Designing a minibinder against a CBS domain-containing protein

The target was a CBS domain-containing protein from a bacterium of the Terrabacteria group, and its sequence may represent just one domain. The site was a largely helical surface with adjoining loops, where hydrophobic patches lay among charged side chains. The binder had 66 residues and faced the site with two helices.

Target sequence: MKVKEIMSKDVACLTPEDSIEKAAQLMKQYNVGSIPVCSNKMINGIVTDRDIALRSVASGQDSAQTKVRNIMTSNPTVGNPEMDVHDAAEIMSREQIRRLPIVENNSLVGIVSLGDISLEPILSDNAQDALKSISEPTGNQM

Starting binder: SERIRFYRELIEMLESQIAQYELQIRMFVAFDGPDSPLTLRMKRFLRDEQRLNREAIRLLEEAIAQ

The predicted pose of the binder on its target:
Amino acid sequence: MKVKEIMSKDVACLTPEDSIEKAAQLMKQYNVGSIPVCSNKMINGIVTDRDIALRSVASGQDSAQTKVRNIMTSNPTVGNPEMDVHDAAEIMSREQIRRLPIVENNSLVGIVSLGDISLEPILSDNAQDALKSISEPTGNQM
Amino acid sequence: SERIRFYRELIEMLESQIAQYELQIRMFVAFDGPDSPLTLRMKRFLRDEQRLNREAIRLLEEAIAQ
Repeated sequence: MKVKEIMSKDVACLTPEDSIEKAAQLMKQYNVGSIPVCSNKMINGIVTDRDIALRSVASGQDSAQTKVRNIMTSNPTVGNPEMDVHDAAEIMSREQIRRLPIVENNSLVGIVSLGDISLEPILSDNAQDALKSISEPTGNQM
Repeated sequence: SERIRFYRELIEMLESQIAQYELQIRMFVAFDGPDSPLTLRMKRFLRDEQRLNREAIRLLEEAIAQ
């Protein structure tokens, strides 16, 4: 299965000048742990809930108005739409990231998460039947 | 205050992600087993998120106590 088959194509993005408060609000709204930071349809970075939380917790001082460019990961690891989903999951595991921006011809075209890959059997015809089929090993196990 | 509001938003964001991780780990355990590399990475993400959430709750409590 290729990443383009399961990736989200409607990607919410921040600008480098957006605040970490706005970043946290968007993460809550879209129920995601990271958001790409973009300029002119090109990815500049990625900001994570961990980045926001660690700054607030570690410093003991917070500024909800801190700009995402000040905490984001610049030049983030990216994938391509033709990539196999398990190779994408391996990259995300190795790089310790939860979402992988997908770039084609220097443009952000999608995003895929470890959550999307964990739900791959659920993305089939019936999630309940798929879970039941996979959860029932060849022999009974108790 | 602005600090209290921000810490509440942060906690809500973290708790939402924790719930997602718990579901995702159950799926990875079912598909790949409890000790696969992907399952173990997901469990580490969950532990890190839970730790940050506990710290954020502490910051909220301190802010309320002022």

All structures and binding effects described here were computed, and none was measured in a laboratory. Each variant was made from, and compared with, the best design up to that point, called the parent. Residues belong to the binder unless marked as the target's.

1. The model suggested that Glu49Arg left affinity higher than before. In the second helix, Glu49 had formed a salt bridge with target Arg98 but sat near the like-charged target Asp49. Arg49 paired with that aspartate instead, while lying against the positive target Arg50. The exchange of charge partners may have helped, although nearby contacts changed too. This variant became the parent.

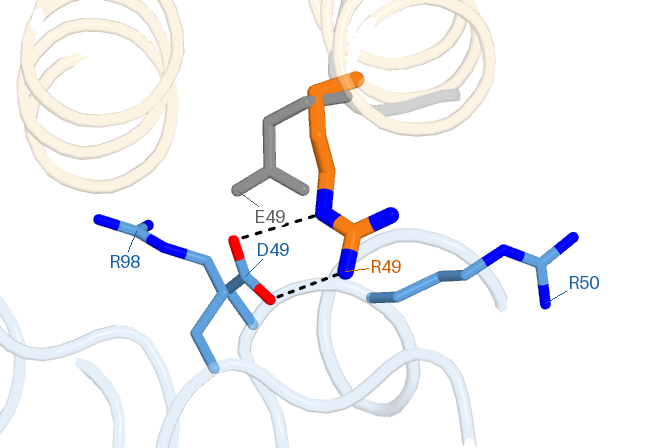
Glu49Arg beside target Asp49, Arg50 and Arg98, with the old side chain in gray, the new one in orange and target residues in blue. Each close-up shows one of several predicted models, with close polar atoms joined by dashes; the description keeps to bonds found in a majority of the models.

2. Variant Met42Gln gave a predicted loss of affinity. Met42, in the second helix, had no stable contact in this parent, and Gln42 only grazed target Ser93. The binder moved, and Leu14 lost contact with target Ala53. A polar amide may have been a poor match for the neighborhood of target Leu114.

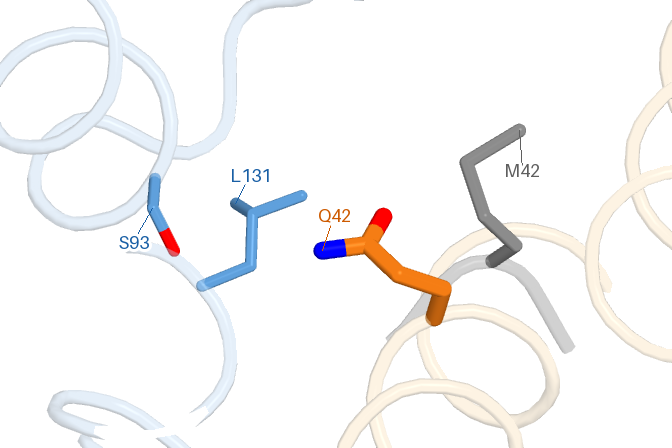
Met42Gln, with target Ser93 and Leu131.

3. Per the model, Tyr21Leu/Gln24Leu/Arg26Lys probably impaired recognition of the target severely. In the first helix, Tyr21 had rested against target Arg98 and Gln24 had hydrogen-bonded to it, while Arg26 had no regular partner. The variant could not be placed reliably. Stripping polar groups from around the arginine was a plausible cause, but no replacement was tested alone.

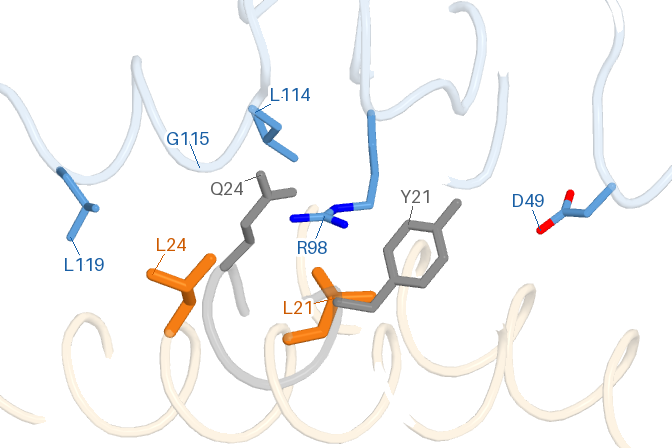
Tyr21Leu and Gln24Leu near target Asp49, Arg98 and Leu114.

4. Judged against the parent, Ala30Arg/Met42Val/Arg58Glu conferred improved predicted binding. None of the old residues had held a lasting contact. As the binder settled into a different position, Arg30 in the first helix met target Ile122 and Val42 met target Leu114, while Glu58 stayed unengaged. Added nonpolar contact may have contributed, though the credit could not be divided. All three replacements were carried forward.

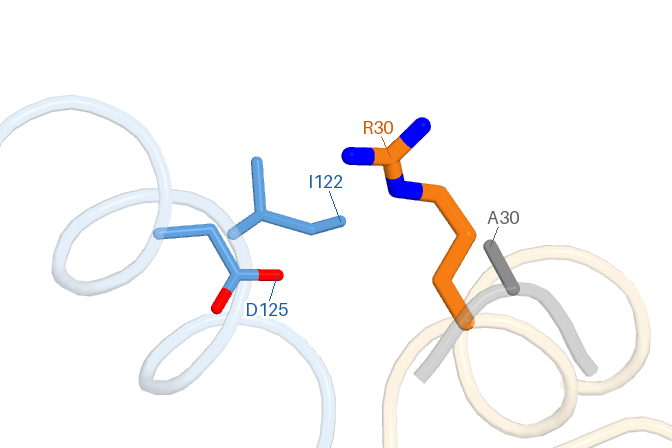
Ala30Arg, with target Ile122 and Asp125.

5. The Gln20Lys/Phe28Tyr/Ala56His variant was predicted to perform far worse than the parent. Lys20 hydrogen-bonded to the backbone of target Asn31, a residue Gln20 had leaned on. Tyr28 gave up the phenylalanine's contact with target Ala89 and bonded to the backbone of target Leu114, and the larger His56 reached target Arg50. Meanwhile Gln17 lost its backbone hydrogen bond to target Gly33, so the new contacts may have come at the expense of the existing fit.

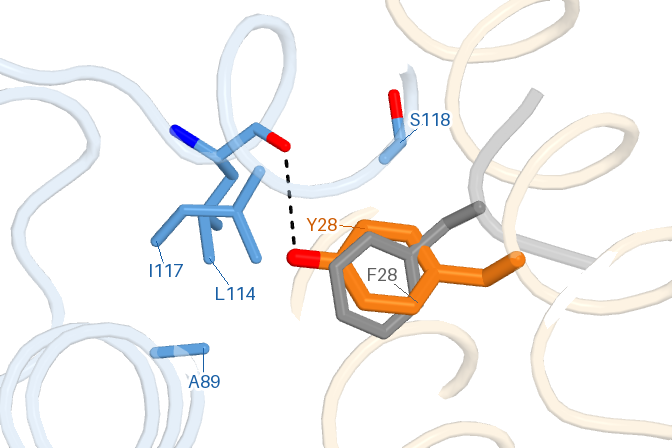
Phe28Tyr among target Ala89, Leu114, Ile117 and Ser118.

6. With Ser16Thr/Phe45Gln/Leu60Trp applied, predicted binding went down sharply. Ser16 had hydrogen-bonded to target Asn31, and Leu60 had covered target Ala53 and Val57. Phe45, in the second helix, had spanned target Gln96, Ile97, Arg98 and Leu114. No dependable complex emerged. Losing that broad aromatic surface was a likely cause, although the bulk of Trp60 or the branching of Thr16 could also have mattered.

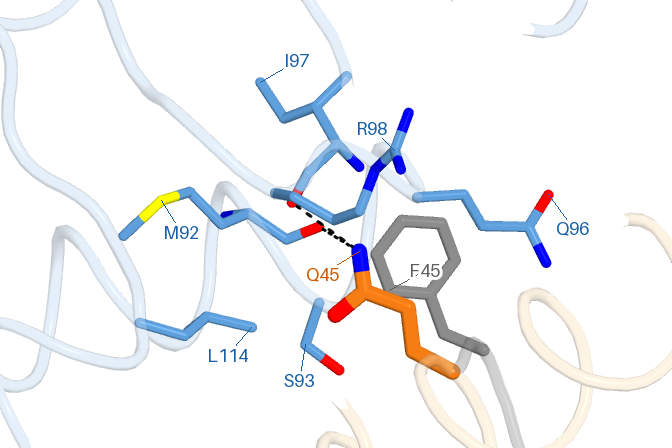
Phe45Gln, with target Gln96, Ile97, Arg98 and Leu114.

7. The model suggested that Arg30Lys/Asp32Glu/Val42Lys left affinity much lower than before. Arg30 had touched target Ile122, Asp32 had brushed target His86, and Val42 had sat against target Leu114. The variant's placement was too uncertain to interpret. The first two replacements kept their charges, so the new charge beside a leucine was the more obvious suspect, though it was not isolated.

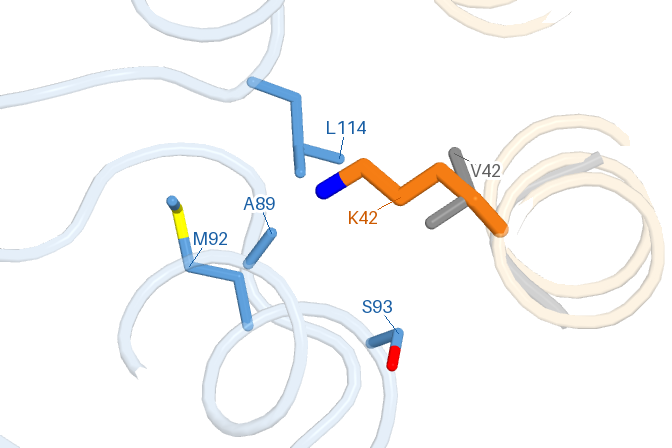
Val42Lys near target Ala89, Met92, Ser93 and Leu114.

8. Variant Arg49Glu gave a large predicted gain in affinity. In this parent, Arg49 no longer paired with target Asp49 and instead lay against the like-charged target Arg98. Glu49 formed salt bridges with both target Arg50 and Arg98, and Asn53 gained a hydrogen bond to target Arg50. This reversed the first replacement, suggesting that the preferred charge depended on how the binder sat after the changes in variant 4. The glutamate was kept in the new parent.

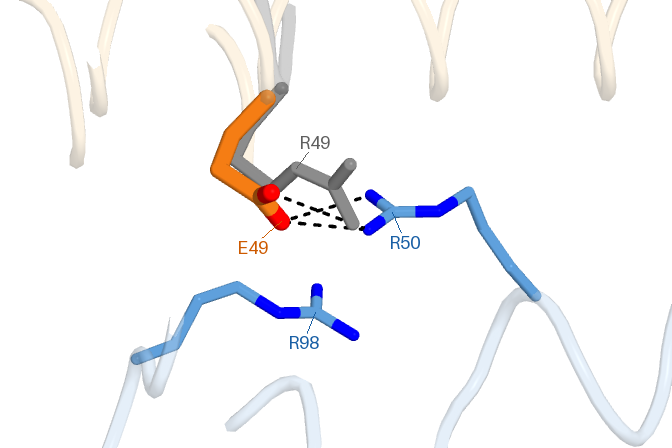
Arg49Glu, with target Arg50 and Arg98.

9. Per the model, Tyr7Ser/Val42Trp/Glu49Asn probably caused a major loss of target recognition. Tyr7, early in the first helix, had lain against target Ser56 and hydrogen-bonded to its backbone, whereas Ser7 scarcely reached it. Trp42 still met target Leu114, but the binder was displaced. Neutral Asn49 made a hydrogen bond to target Arg50 in place of the salt bridges. Any of the three could have contributed.

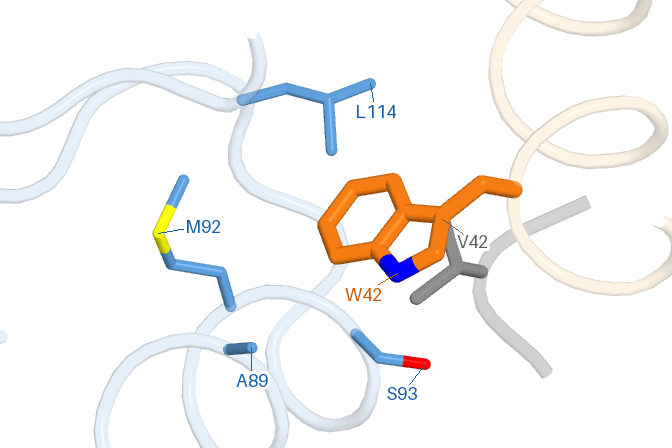
Val42Trp beside target Ala89, Met92, Ser93 and Leu114.

10. Relative to the parent, Leu52Trp conferred diminished predicted binding. Both side chains lay along target Arg50 from the second helix, but with tryptophan present, Ala56 lost its own contact with that arginine. The large double ring may have disturbed the local fit.

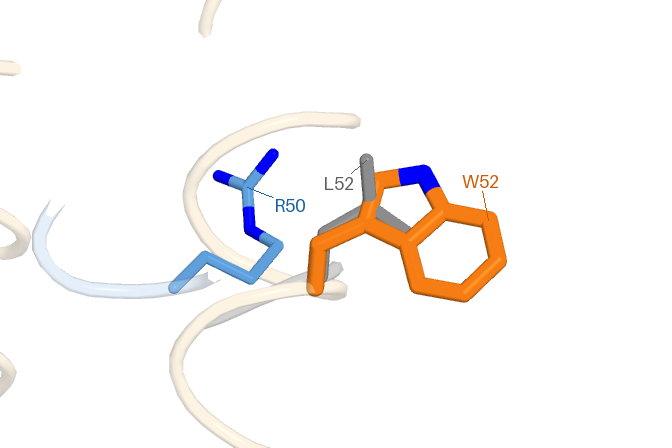
Leu52Trp beside target Arg50.

11. The Leu38Ile variant was predicted to perform worse than the parent. Leu38, early in the second helix, had fitted against target His86, Ala89 and Glu90, and Ile38 no longer reached the histidine. Since the two are isomers, shape probably mattered here: isoleucine branches closer to the backbone.

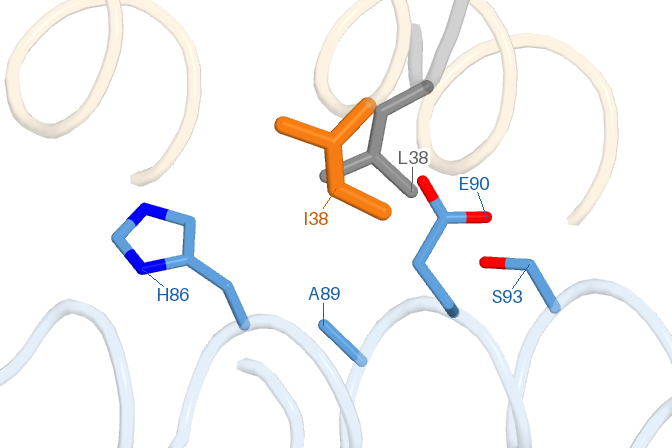
Leu38Ile, with target His86, Ala89, Glu90 and Ser93.

12. With Leu52Tyr applied, predicted binding stayed about flat. Tyrosine lay against target Arg50 as leucine had, and the surrounding contacts held. A single ring seemed to be tolerated where tryptophan was not, but it brought no clear benefit, so Leu52 remained.

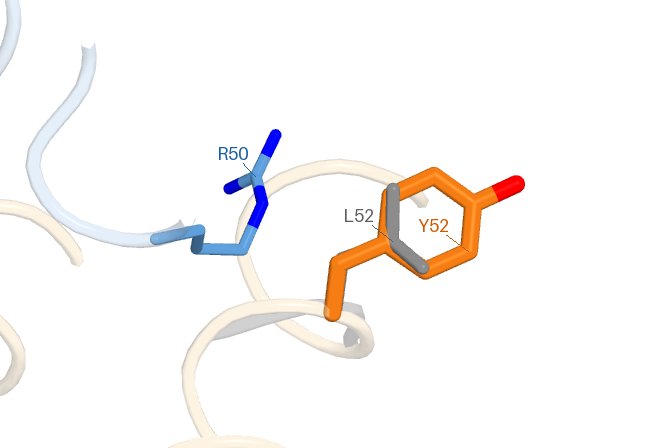
Leu52Tyr beside target Arg50.

13. The model suggested that Phe6Lys/Gln20Phe/Glu49Ala left affinity far below the parent's. Phe6 had made hydrophobic contact with target Ala24 and Ile52, Gln20 had hydrogen-bonded to target Asn31, and Glu49 had bridged target Arg50 and Arg98. Each replacement removed the chemistry behind one of these interactions. No credible binding arrangement was found, and the individual costs remained unknown.

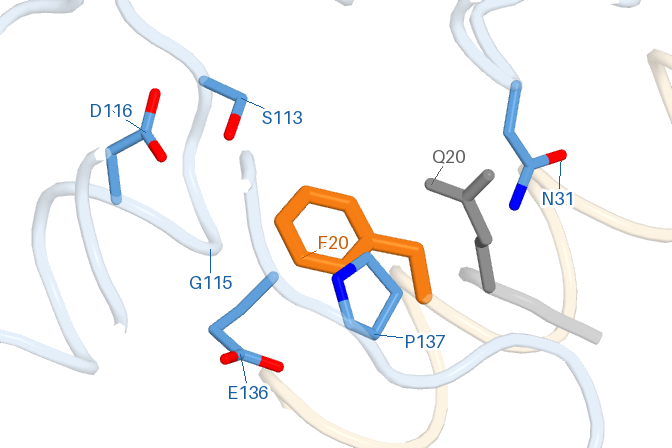
Gln20Phe near target Asn31, Ser113 and Gly115.

14. Variant Phe28Leu gave a predicted loss of affinity. Phe28, late in the first helix, had reached target Ala89, while Leu28 met target Ser118 instead. Nearby Phe31 lost target His86 and Ile117 and picked up target Ile122. Hydrophobicity alone appeared insufficient, and the ring's shape may have helped seat this end of the helix.

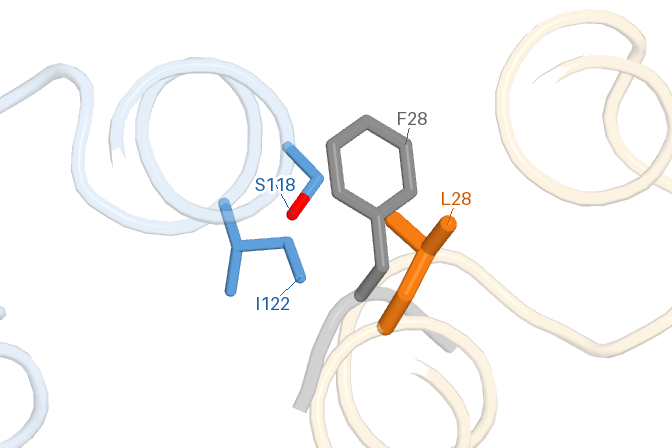
Phe28Leu, with target Ser118 and Ile122.

15. Per the model, Phe6Trp/Leu10Tyr/Phe45Tyr probably impaired recognition greatly. Trp6 kept target Ile52 but lost target Ala24. Tyr10 left target Ile52, the leucine's partner, and hydrogen-bonded to the backbone of target Asp49 and Arg50. Tyr45 kept most of the phenylalanine's contacts and added backbone bonds along target Gln96 to Arg98. However, Tyr7 came away from target Ser56 and Met13 from target Ala24, so the larger rings may together have pushed the first helix out of place.

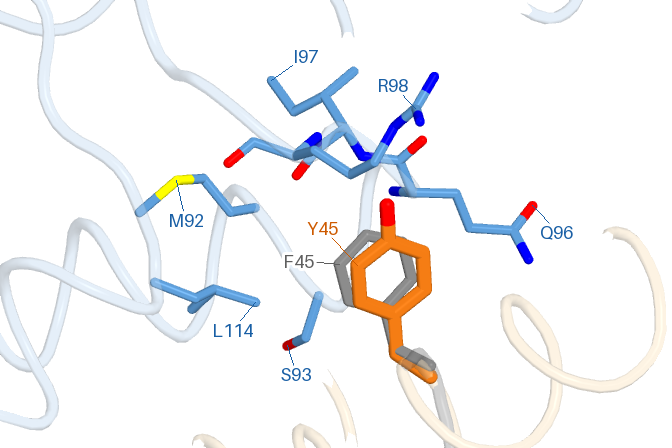
Phe45Tyr among target Ser93, Gln96, Ile97, Arg98 and Leu114.

16. Judged against the parent, Arg41Lys conferred essentially no change in predicted binding. Both residues formed a salt bridge from the second helix to target Glu90, suggesting that either positive side chain could serve. Arg41 was retained.

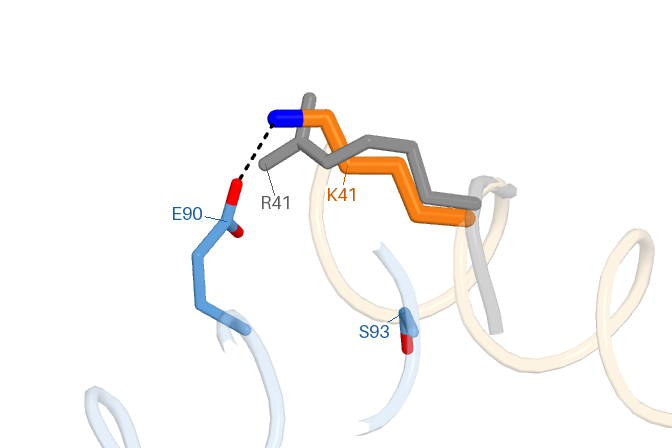
Arg41Lys, with target Glu90 and Ser93.

17. The Phe28Arg variant was predicted to perform worse than the parent. Arg28 left target Ala89, lay against target Ser118 and hydrogen-bonded to the backbone of target Ile117 and Glu120. The binder shifted, and Phe31 again lost target His86. The new polar bonds apparently did not make up for the phenyl ring's fit.

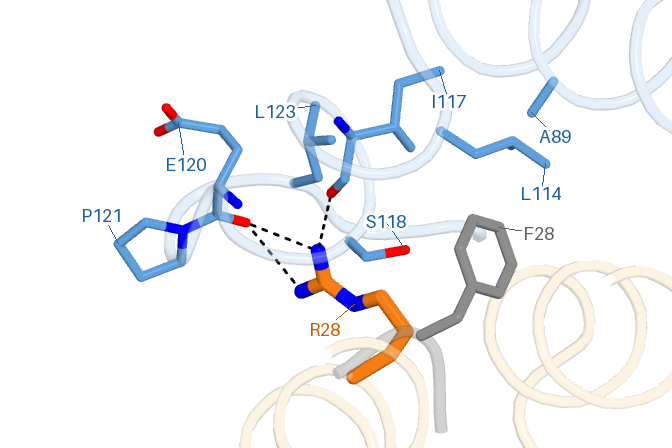
Phe28Arg among target Ala89, Ile117, Ser118 and Glu120.

18. With Arg26Phe/Leu38Phe/Leu52Glu applied, predicted binding went down. Position 26 stayed out of steady contact, Phe38 kept the leucine's partners, and Glu52 added a salt bridge to target Arg50. These contacts did not explain the decline. Elsewhere Phe28 lost target Ala89 and Met27 lost target Gly115 and Leu119, possibly because Phe38 crowded that region.

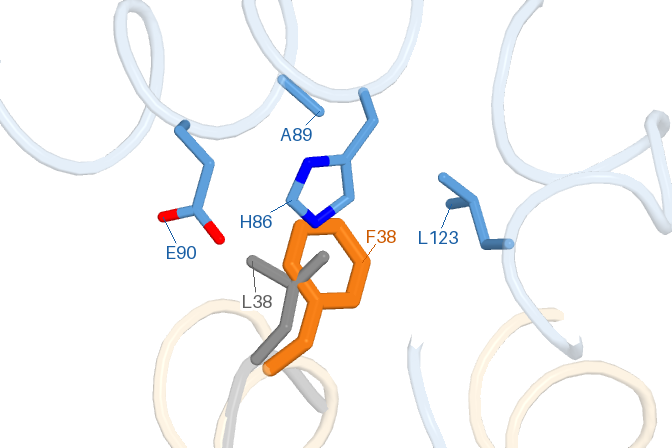
Leu38Phe, with target His86, Ala89 and Glu90.

The best design overall was variant 8, which differed from the start by Ala30Arg/Met42Val/Arg58Glu. It was predicted to bind far better than the start, with a confidently modelled interface.

Final binder: SERIRFYRELIEMLESQIAQYELQIRMFVRFDGPDSPLTLRVKRFLRDEQRLNREAIELLEEAIAQ

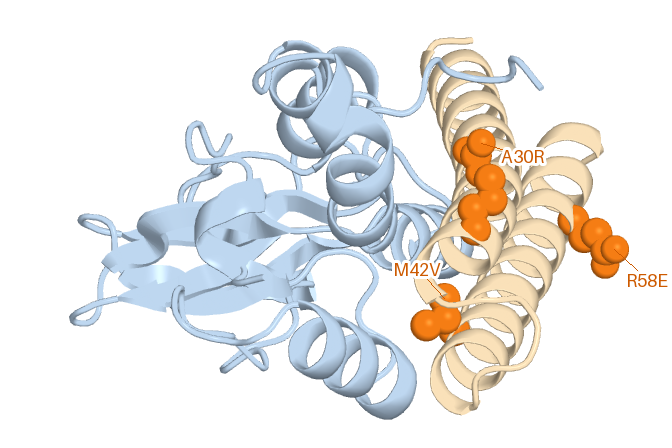
The final complex, with the target in pale blue, the binder in pale orange and the side chains that differ from the start as orange spheres.

The predictions favored a binder with closely fitted nonpolar side chains and well-placed charges. Single replacements supported phenylalanine at 28 against target Ala89, leucine at 38 against target His86, Ala89 and Glu90, and, in the final arrangement, glutamate at 49 between target Arg50 and Arg98. Arginine or lysine served at 41 opposite target Glu90, and leucine or tyrosine at 52 along target Arg50.

Evidence from combined replacements was less direct. It favored a compact hydrophobic residue at 42 and phenylalanine at 45 around target Leu114, with Phe6, Tyr7 and Leu10 seating the start of the first helix. It also favored keeping the polar Ser16 and Gln20 at target Asn31, and Tyr21 at target Arg98. Gln17 and Phe31 made broad contacts but were never varied.

The predictions argued against tryptophan at 52, isoleucine at 38, polar or charged residues at 42, and any of the tested substitutes for Phe28. New hydrogen bonds or salt bridges gave no predicted advantage in variants where the hydrophobic fit around them was disturbed.